Target, conjugal transfer protein TrbF from an unclassified Brevundimonas (possibly a single domain of it): EPNEAQISHALAGWVRDVRSKSIDPIVIRQNWLRAYDLLTPKAATFLNAWAQTHDPFVDVGREAVNVEILNVVRRSGRTFDLQWRETRFVNGQAAGAQRWRALITTTLQPPKTEAELLRNPLGLKIEDVSWTPDVA

Starting binder, a nanobody of 120 residues: QVQLQESGGGLVQAGGSLRLSCAASGSDIRFYRMGWYRQAPGKQRELLASISMFGKLNYADSVKDRFTISRDNAKNTVYLQINSLKPEDTAVYYCNSALEGDYSSSYNYWGQGTQVTVSS

The predicted pose of the binder on its target:
Amino acid sequence: EPNEAQISHALAGWVRDVRSKSIDPIVIRQNWLRAYDLLTPKAATFLNAWAQTHDPFVDVGREAVNVEILNVVRRSGRTFDLQWRETRFVNGQAAGAQRWRALITTTLQPPKTEAELLRNPLGLKIEDVSWTPDVA
Amino acid sequence: QVQLQESGGGLVQAGGSLRLSCAASGSDIRFYRMGWYRQAPGKQRELLASISMFGKLNYADSVKDRFTISRDNAKNTVYLQINSLKPEDTAVYYCNSALEGDYSSSYNYWGQGTQVTVSS
Repeated sequence: EPNEAQISHALAGWVRDVRSKSIDPIVIRQNWLRAYDLLTPKAATFLNAWAQTHDPFVDVGREAVNVEILNVVRRSGRTFDLQWRETRFVNGQAAGAQRWRALITTTLQPPKTEAELLRNPLGLKIEDVSWTPDVA
Repeated sequence: QVQLQESGGGLVQAGGSLRLSCAASGSDIRFYRMGWYRQAPGKQRELLASISMFGKLNYADSVKDRFTISRDNAKNTVYLQINSLKPEDTAVYYCNSALEGDYSSSYNYWGQGTQVTVSS
């Protein structure tokens, strides 16, 4: 079973994958495909709904978002509290920053195939996500 | 490289329905925006419907009440249900796949088309 450091690393990586925005749409797509490998169907429904109103491909090439993970704390057995800062850049110039936080609920689904093992060796899955802009 | 093959076209009376299918091979369509277009003789190819990799649906105003796009990622297949057909719907219908955010032709793939003919 994965330890807390391995889970924290995977969740931080997941947040970077879905919340950062490269100027290169190929990189955006690769990050998002990787992020879906960690999702249960329930979490995928959440992310799909969010992406339909926060499309990562809008203004691609002109806008970028950098993500800095600030904190990852286990709140309970399967629930983690993540905090990060997003810095938005427009045409290469900083255009604002916003702190965010999420509660992420995890579960374990051991990989059953060699392909699944390569994509998700920990068998860690995100079951539920709730995120919001952080005050201050 | 994605290969697309349409089927389900044919001759139908006005008011009828058809279900067009687009079977994909060579790549997983989950990662593509999929679309249906049509082209009547002497006219430009027009977008009818698309479904993004995230499931976002878009329809041309002319068909939004009559046509429904869907995908079955497990079968690597995209469908277009076309209802209440009119003679002006007569055209060759094409399936398309494209990468999100890529407007180049390098990842823009087309099927050979399927003929839909609507008689009055």

The site on the target combined helical residues, among them Arg29, Trp32, Leu33, Ala51 and Gln52, with a loop bearing Pro56 and Phe57. The starting nanobody met it with Phe31 of CDR1, Met53, Phe54 and Lys56 of CDR2, and Leu99 and Glu100 of CDR3. Residues are numbered sequentially along each chain, not by an antibody scheme.

All structures and binding effects described here were predicted by computer, and none was measured. Each design made swaps in the best binder so far, called the parent sequence, and was compared with it.

## Design 1: G55L and S105P

Binder Gly55, in CDR2, only grazed target Gln52, while Ser105, in CDR3, had no steady contact. In silico, affinity improved with G55L and S105P, and this design became the parent sequence.

Leu55 brushed target Asn48 and Gln52, and Pro105 stayed clear of the target. Replacing glycine and introducing proline both restrict a backbone, so stiffer loops may have helped, but neither swap could be credited separately.

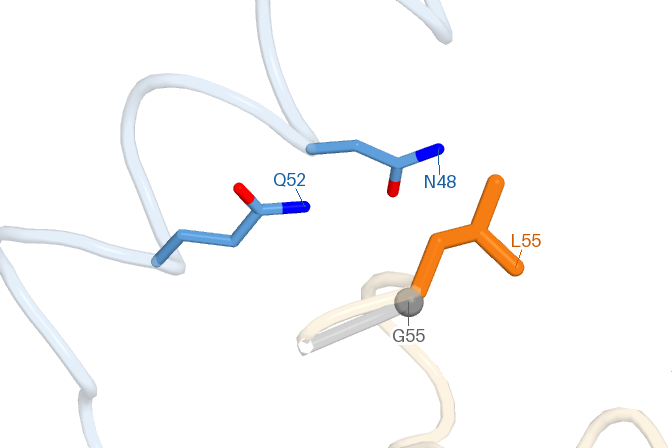
G55L beside target Asn48 and Gln52, with the old side chain gray, the new one orange and target residues blue. Each close-up shows one of several predicted models, with close polar atoms joined by dashes; the text follows the consensus of the predictions, so the two can differ.

## Design 2: R30Q, F54P and E100P

Binder Arg30 lay lightly against target Leu33 and Asp37. Phe54 nestled among target Trp32, Tyr36, Ala51, Pro56 and Phe57 and made a backbone hydrogen bond to Gln52, while Glu100 rested on target Phe57. The predicted consequence of R30Q, F54P and E100P was severely impaired binding, and the parent sequence was kept.

The variant could not be placed reliably on the target. Losing the aromatic ring from a largely hydrophobic pocket was a plausible cause, although the prolines could also have distorted their loops.

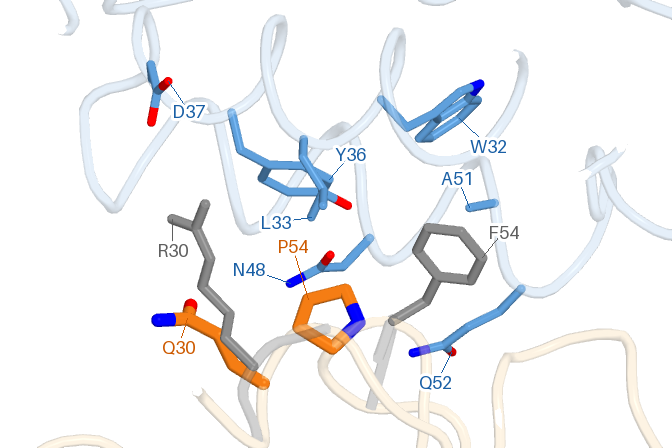
F54P and R30Q, laid onto the parent's pose, with target residues including Trp32, Leu33, Tyr36 and Asp37.

## Design 3: L55H

Binder Leu55 made only glancing contact with target Asn48 and Gln52. The computed effect of L55H on binding was unfavorable, so leucine stayed.

No dependable binding geometry emerged. Histidine would seem a reasonable neighbor for polar amides, and the slight contacts of leucine did not explain the decline.

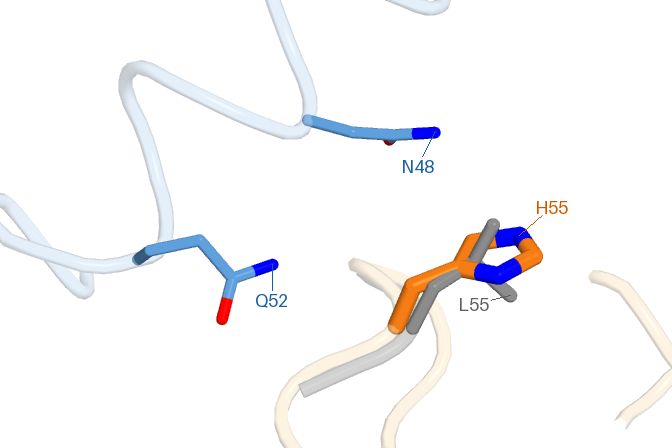
L55H beside target Asn48 and Gln52.

## Design 4: F31L and L55G

Binder Phe31 lay against target Arg29 and Leu33, and Leu55 still skimmed target Asn48 and Gln52. Together, F31L and L55G were predicted to hinder binding, and neither was retained.

The modelled arrangement was uncertain. Leucine might have fitted the helix surface less well, or the restored glycine might have loosened CDR2.

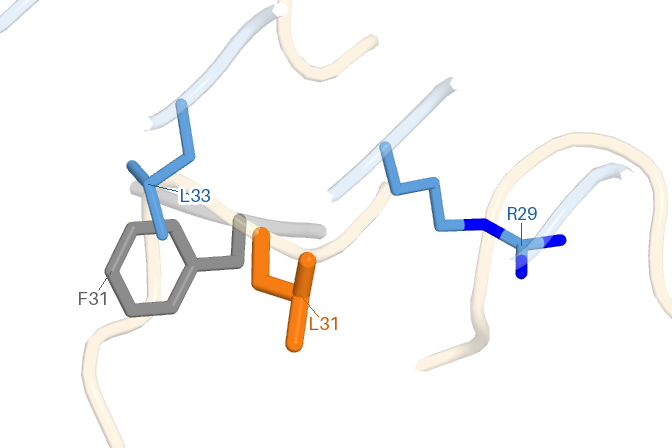
F31L with target Arg29 and Leu33.

## Design 5: D102E

Binder Asp102, in CDR3, had no persistent contact with the target. Per the model, D102E probably enhanced recognition, and it entered the parent sequence.

Glu102 had no persistent contact either, so the interface did not explain the gain. Glutamate carries the same charge one methylene farther out, which may have favored attraction to a positive target group, but this structure showed no such pairing.

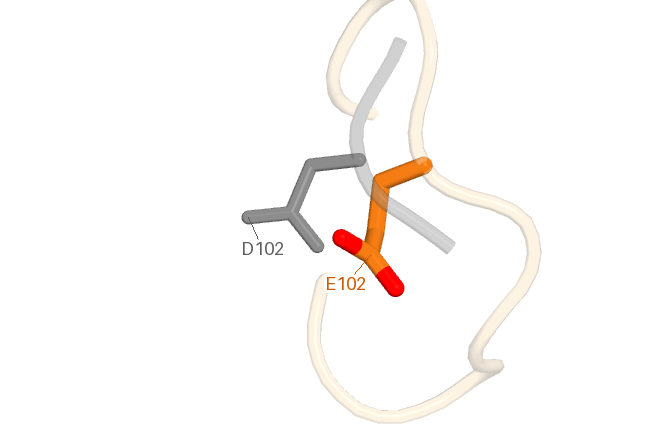
D102E, with no target residue near enough to be drawn.

## Design 6: M53I, K56A and L99E

Binder Met53 pressed against target Phe57, Lys56 against target Gln52, and Leu99 against target Arg29. Predicted affinity following M53I, K56A and L99E turned out much lower, and the parent sequence stood.

The variant had no well-defined position on the target. The swaps had replaced a flexible side chain with a branched one, shortened another and added an acid. Disturbed packing was a likely cause, though no single swap could be blamed.

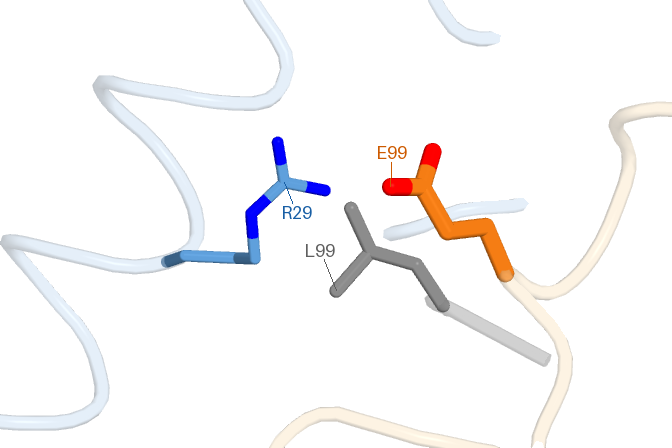
L99E, laid onto the parent's pose, with target Arg29.

## Design 7: F31I, L55H and Y103T

Binder Phe31 covered target Arg29 and Leu33, Leu55 grazed target Asn48 and Gln52, and Tyr103 just reached target Phe57. With F31I, L55H and Y103T, computed affinity rose far above that of the parent sequence, and all three swaps were carried forward.

Ile31 and His55 kept the contacts of their predecessors, while Thr103 made no steady contact. These modest differences did not account for so large a gain. Position 31 evidently needed no aromatic ring. L55H had been unfavorable alone, so either its effect depended on the surrounding sequence or the other swaps outweighed it.

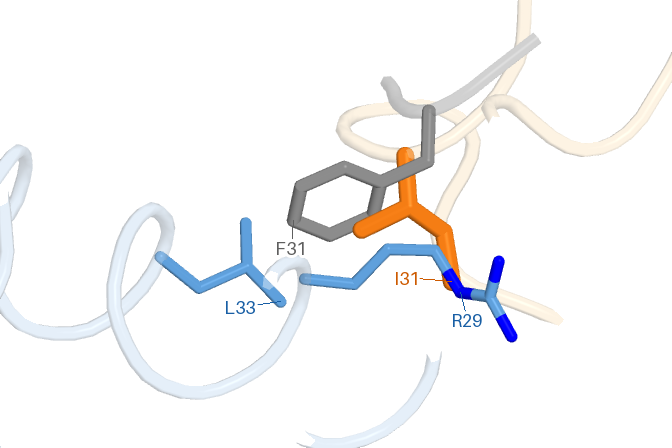
F31I with target Arg29 and Leu33.

## Design 8: L99S

Binder Leu99 lay against target Arg29. Changing it by L99S greatly impaired predicted binding, and leucine was kept.

Ser99 scarcely reached the arginine, and binder Phe54 lost its packing against target Tyr36. Arginine has a hydrocarbon stem that a leucine can cover. Serine was probably too small and polar for that role, and the change at Phe54 suggested that the binder had shifted.

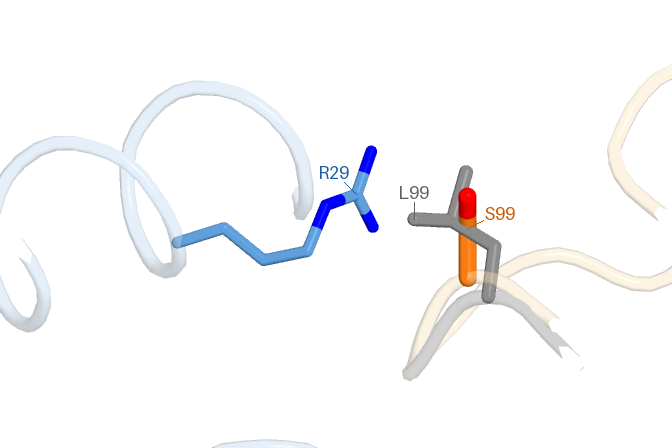
L99S with target Arg29.

## Design 9: R30Y and E100D

In the parent sequence, binder Arg30 now rested on target Leu33 and formed a salt bridge with Asp37, despite the nearby positive charge of target Arg119. Glu100 lay on target Phe57 and made a backbone hydrogen bond to Arg29. The modelled effect of R30Y and E100D was strongly unfavorable, and both were discarded.

The resulting complex was too uncertain to interpret. Tyrosine could not preserve the salt bridge, and aspartate offered less reach than glutamate, so either swap might have contributed.

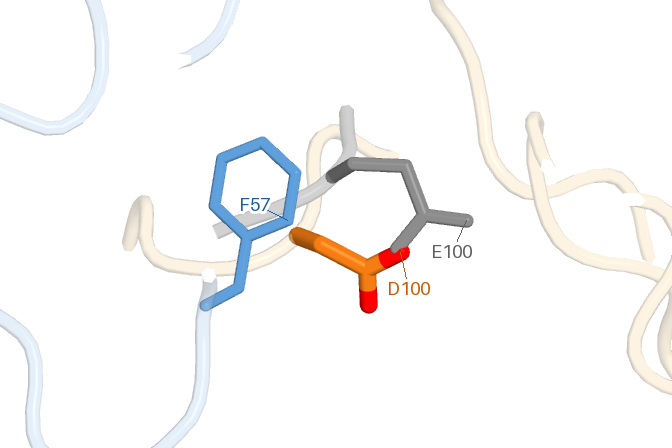
E100D with target Phe57.

## Design 10: L99E

Binder Leu99 again started against target Arg29, and this time L99E was the only swap. It was predicted to hinder binding, leaving the parent sequence unchanged.

Glu99 still packed against the arginine and added a salt bridge to it, but binder Phe54 lost contact with target Tyr36, as it had with serine. A charge pair must repay the cost of stripping water from both partners. Taken together, the two substitutions suggested that hydrophobic bulk suited this position better than a polar group, even one of complementary charge.

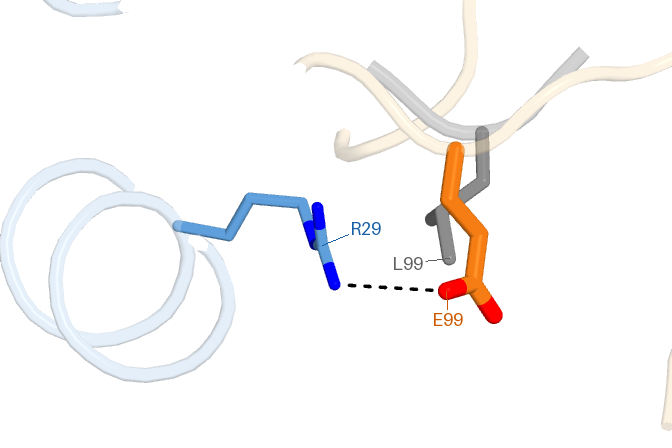
L99E with target Arg29.

## Design 11: M53S and H55T

Binder Met53 leaned on target Phe57, while His55 lightly touched target Asn48 and Gln52. Per the model, M53S and H55T probably impaired recognition severely, and neither was adopted.

No trustworthy placement was found. Methionine packs well against aromatic rings, and serine would probably have left target Phe57 less covered. A contribution from Thr55 could not be excluded.

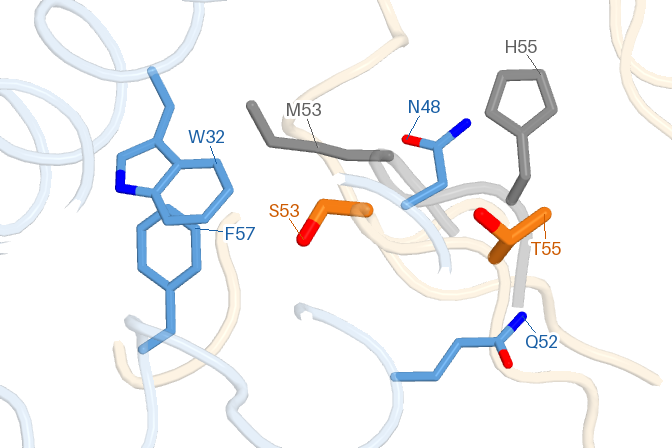
M53S and H55T with target Trp32, Asn48, Gln52 and Phe57.

## Design 12: I31L, F54Y, G101I and E102P

Binder Ile31 sat against target Arg29 and Leu33, and Phe54 occupied its pocket between the target's helices and loop. Gly101 skirted target Pro25, Arg29, Phe57 and Val60, and Glu102 by now formed a salt bridge with target Arg29. After I31L, F54Y, G101I and E102P, predicted affinity was far lower, so the parent sequence remained.

The model did not settle on a convincing complex. Isoleucine may have crowded the space beside Gly101, and proline removed the salt-bridging acid, but these effects could not be separated from those at positions 31 and 54.

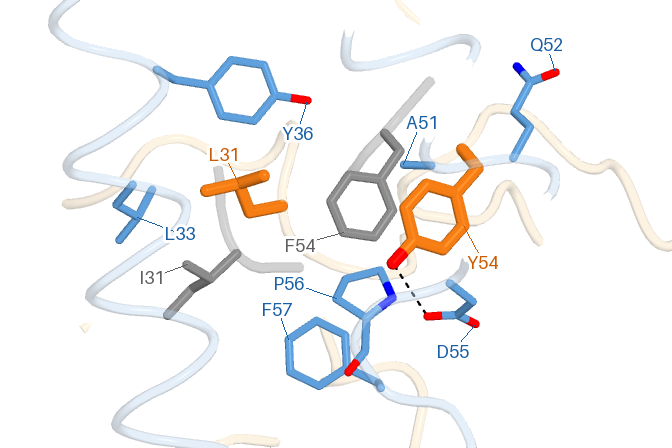
F54Y and I31L with target residues including Leu33, Tyr36, Asp55 and Phe57.

## Design 13: I31T, A98R, S104D and S106A

Binder Ile31 touched target Arg29 and Leu33, whereas Ala98, Ser104 and Ser106 in CDR3 had no lasting target contacts. In silico, I31T, A98R, S104D and S106A improved affinity, and the design became the parent sequence.

Thr31, branched at the beta carbon like isoleucine, retained the same packing. Arg98, Asp104 and Ala106 made no steady target contact. They may have influenced the shape of CDR3, but the contacts left the gain unexplained.

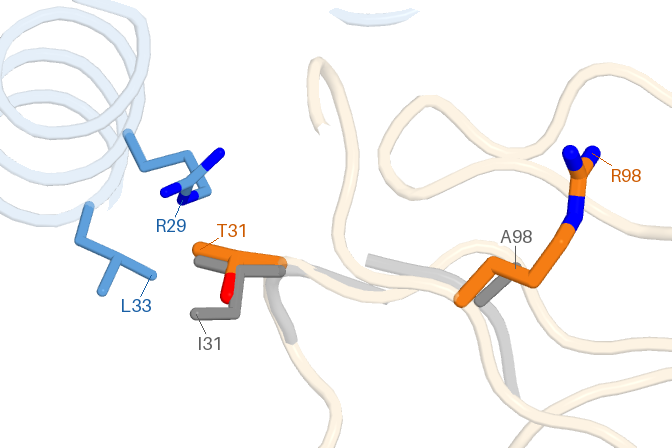
I31T and A98R with target Arg29 and Leu33.

## Design 14: F54Y and E100D

Binder Phe54 packed among target Trp32, Tyr36, Ala51, Pro56 and Phe57 and made its backbone hydrogen bond to Gln52. Glu100 engaged target Arg29 and Phe57. The predicted result of F54Y and E100D was a large impairment of binding, and the parent sequence was retained.

Tyr54 gained packing and a hydrogen bond with target Asp55 but lost Tyr36, keeping its other contacts. Asp100 kept those of glutamate. Binder Met53 also gained packing against target Arg29, and His55 against target Asn48. The added hydroxyl may have displaced the ring within its pocket, although the shorter acid could also have been responsible. New contacts had not meant stronger predicted binding.

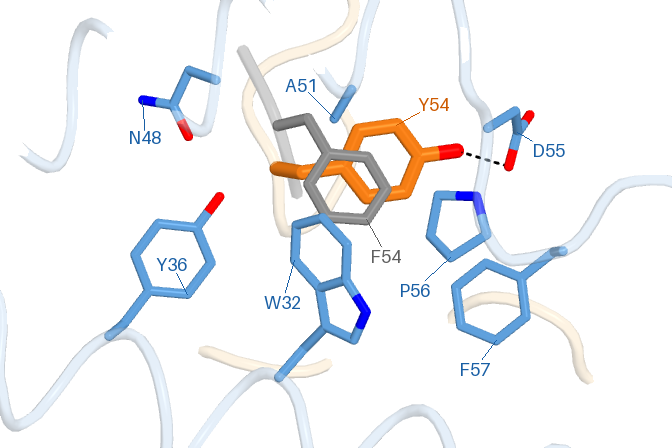
F54Y with target residues including Trp32, Tyr36, Asp55 and Phe57.

## Design 15: S52N and H55G

Binder Ser52 had no steady target contact, while His55 now made a backbone hydrogen bond to target Gln52. The computed effect of S52N and H55G on binding was strongly unfavorable, and neither was kept.

Asn52 brushed target Asp55, and Gly55 only grazed target Gln52, without the hydrogen bond. Binder Arg30 lost its salt bridge with target Asp37, Phe54 lost target Tyr36, and Glu100 came near the like charge of target Asp55. Such scattered changes suggested that an altered CDR2 had repositioned the whole binder.

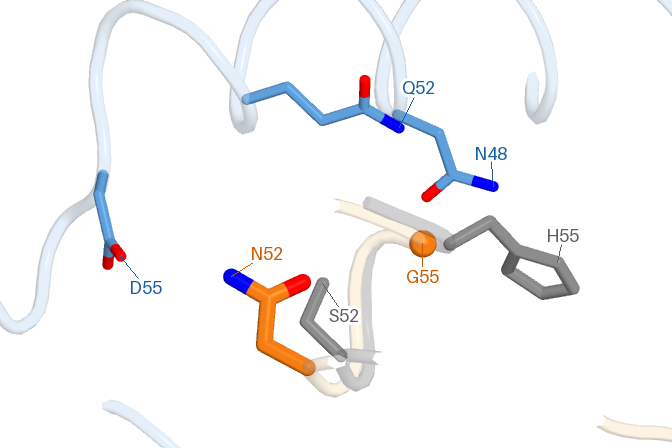
H55G and S52N with target Asn48, Gln52 and Asp55.

## What the predictions favored

Design 13 was the best overall, with a confidently modelled interface and far better predicted binding than the start. It carried F31T, G55H, A98R, D102E, Y103T, S104D, S105P and S106A.

Final sequence: QVQLQESGGGLVQAGGSLRLSCAASGSDIRTYRMGWYRQAPGKQRELLASISMFHKLNYADSVKDRFTISRDNAKNTVYLQINSLKPEDTAVYYCNSRLEGETDPAYNYWGQGTQVTVSS

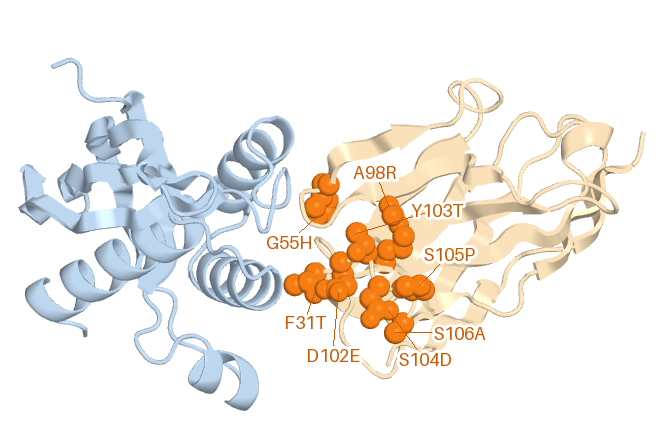
The final complex, with the target pale blue, the binder pale orange and side chains that differ from the start shown as orange spheres.

The predictions favored a hydrophobic center in CDR2, with binder Phe54 among target Trp32, Tyr36, Ala51, Pro56 and Phe57, and Met53 against target Phe57. Beside it, the backbone hydrogen bonds of Phe54 and His55 and the packing of Lys56 engaged target Gln52.

Around target Arg29, they favored hydrophobic leucine at binder position 99 and glutamate at 102, which supplied a salt bridge. Glu100 linked the same arginine with target Phe57. In CDR1, a beta-branched residue at 31 suited target Arg29 and Leu33, and Arg30 paired with target Asp37.

The clearest thing to avoid was serine or glutamate at position 99, since each lowered predicted binding alone. Replacing Arg30, Met53, Phe54 or Glu100, or restoring glycine at 55, also accompanied predicted losses, though always in combination with other swaps. The predictions favored keeping this core intact, including the contact of binder Phe54 with target Tyr36, over adding polar contacts at its expense.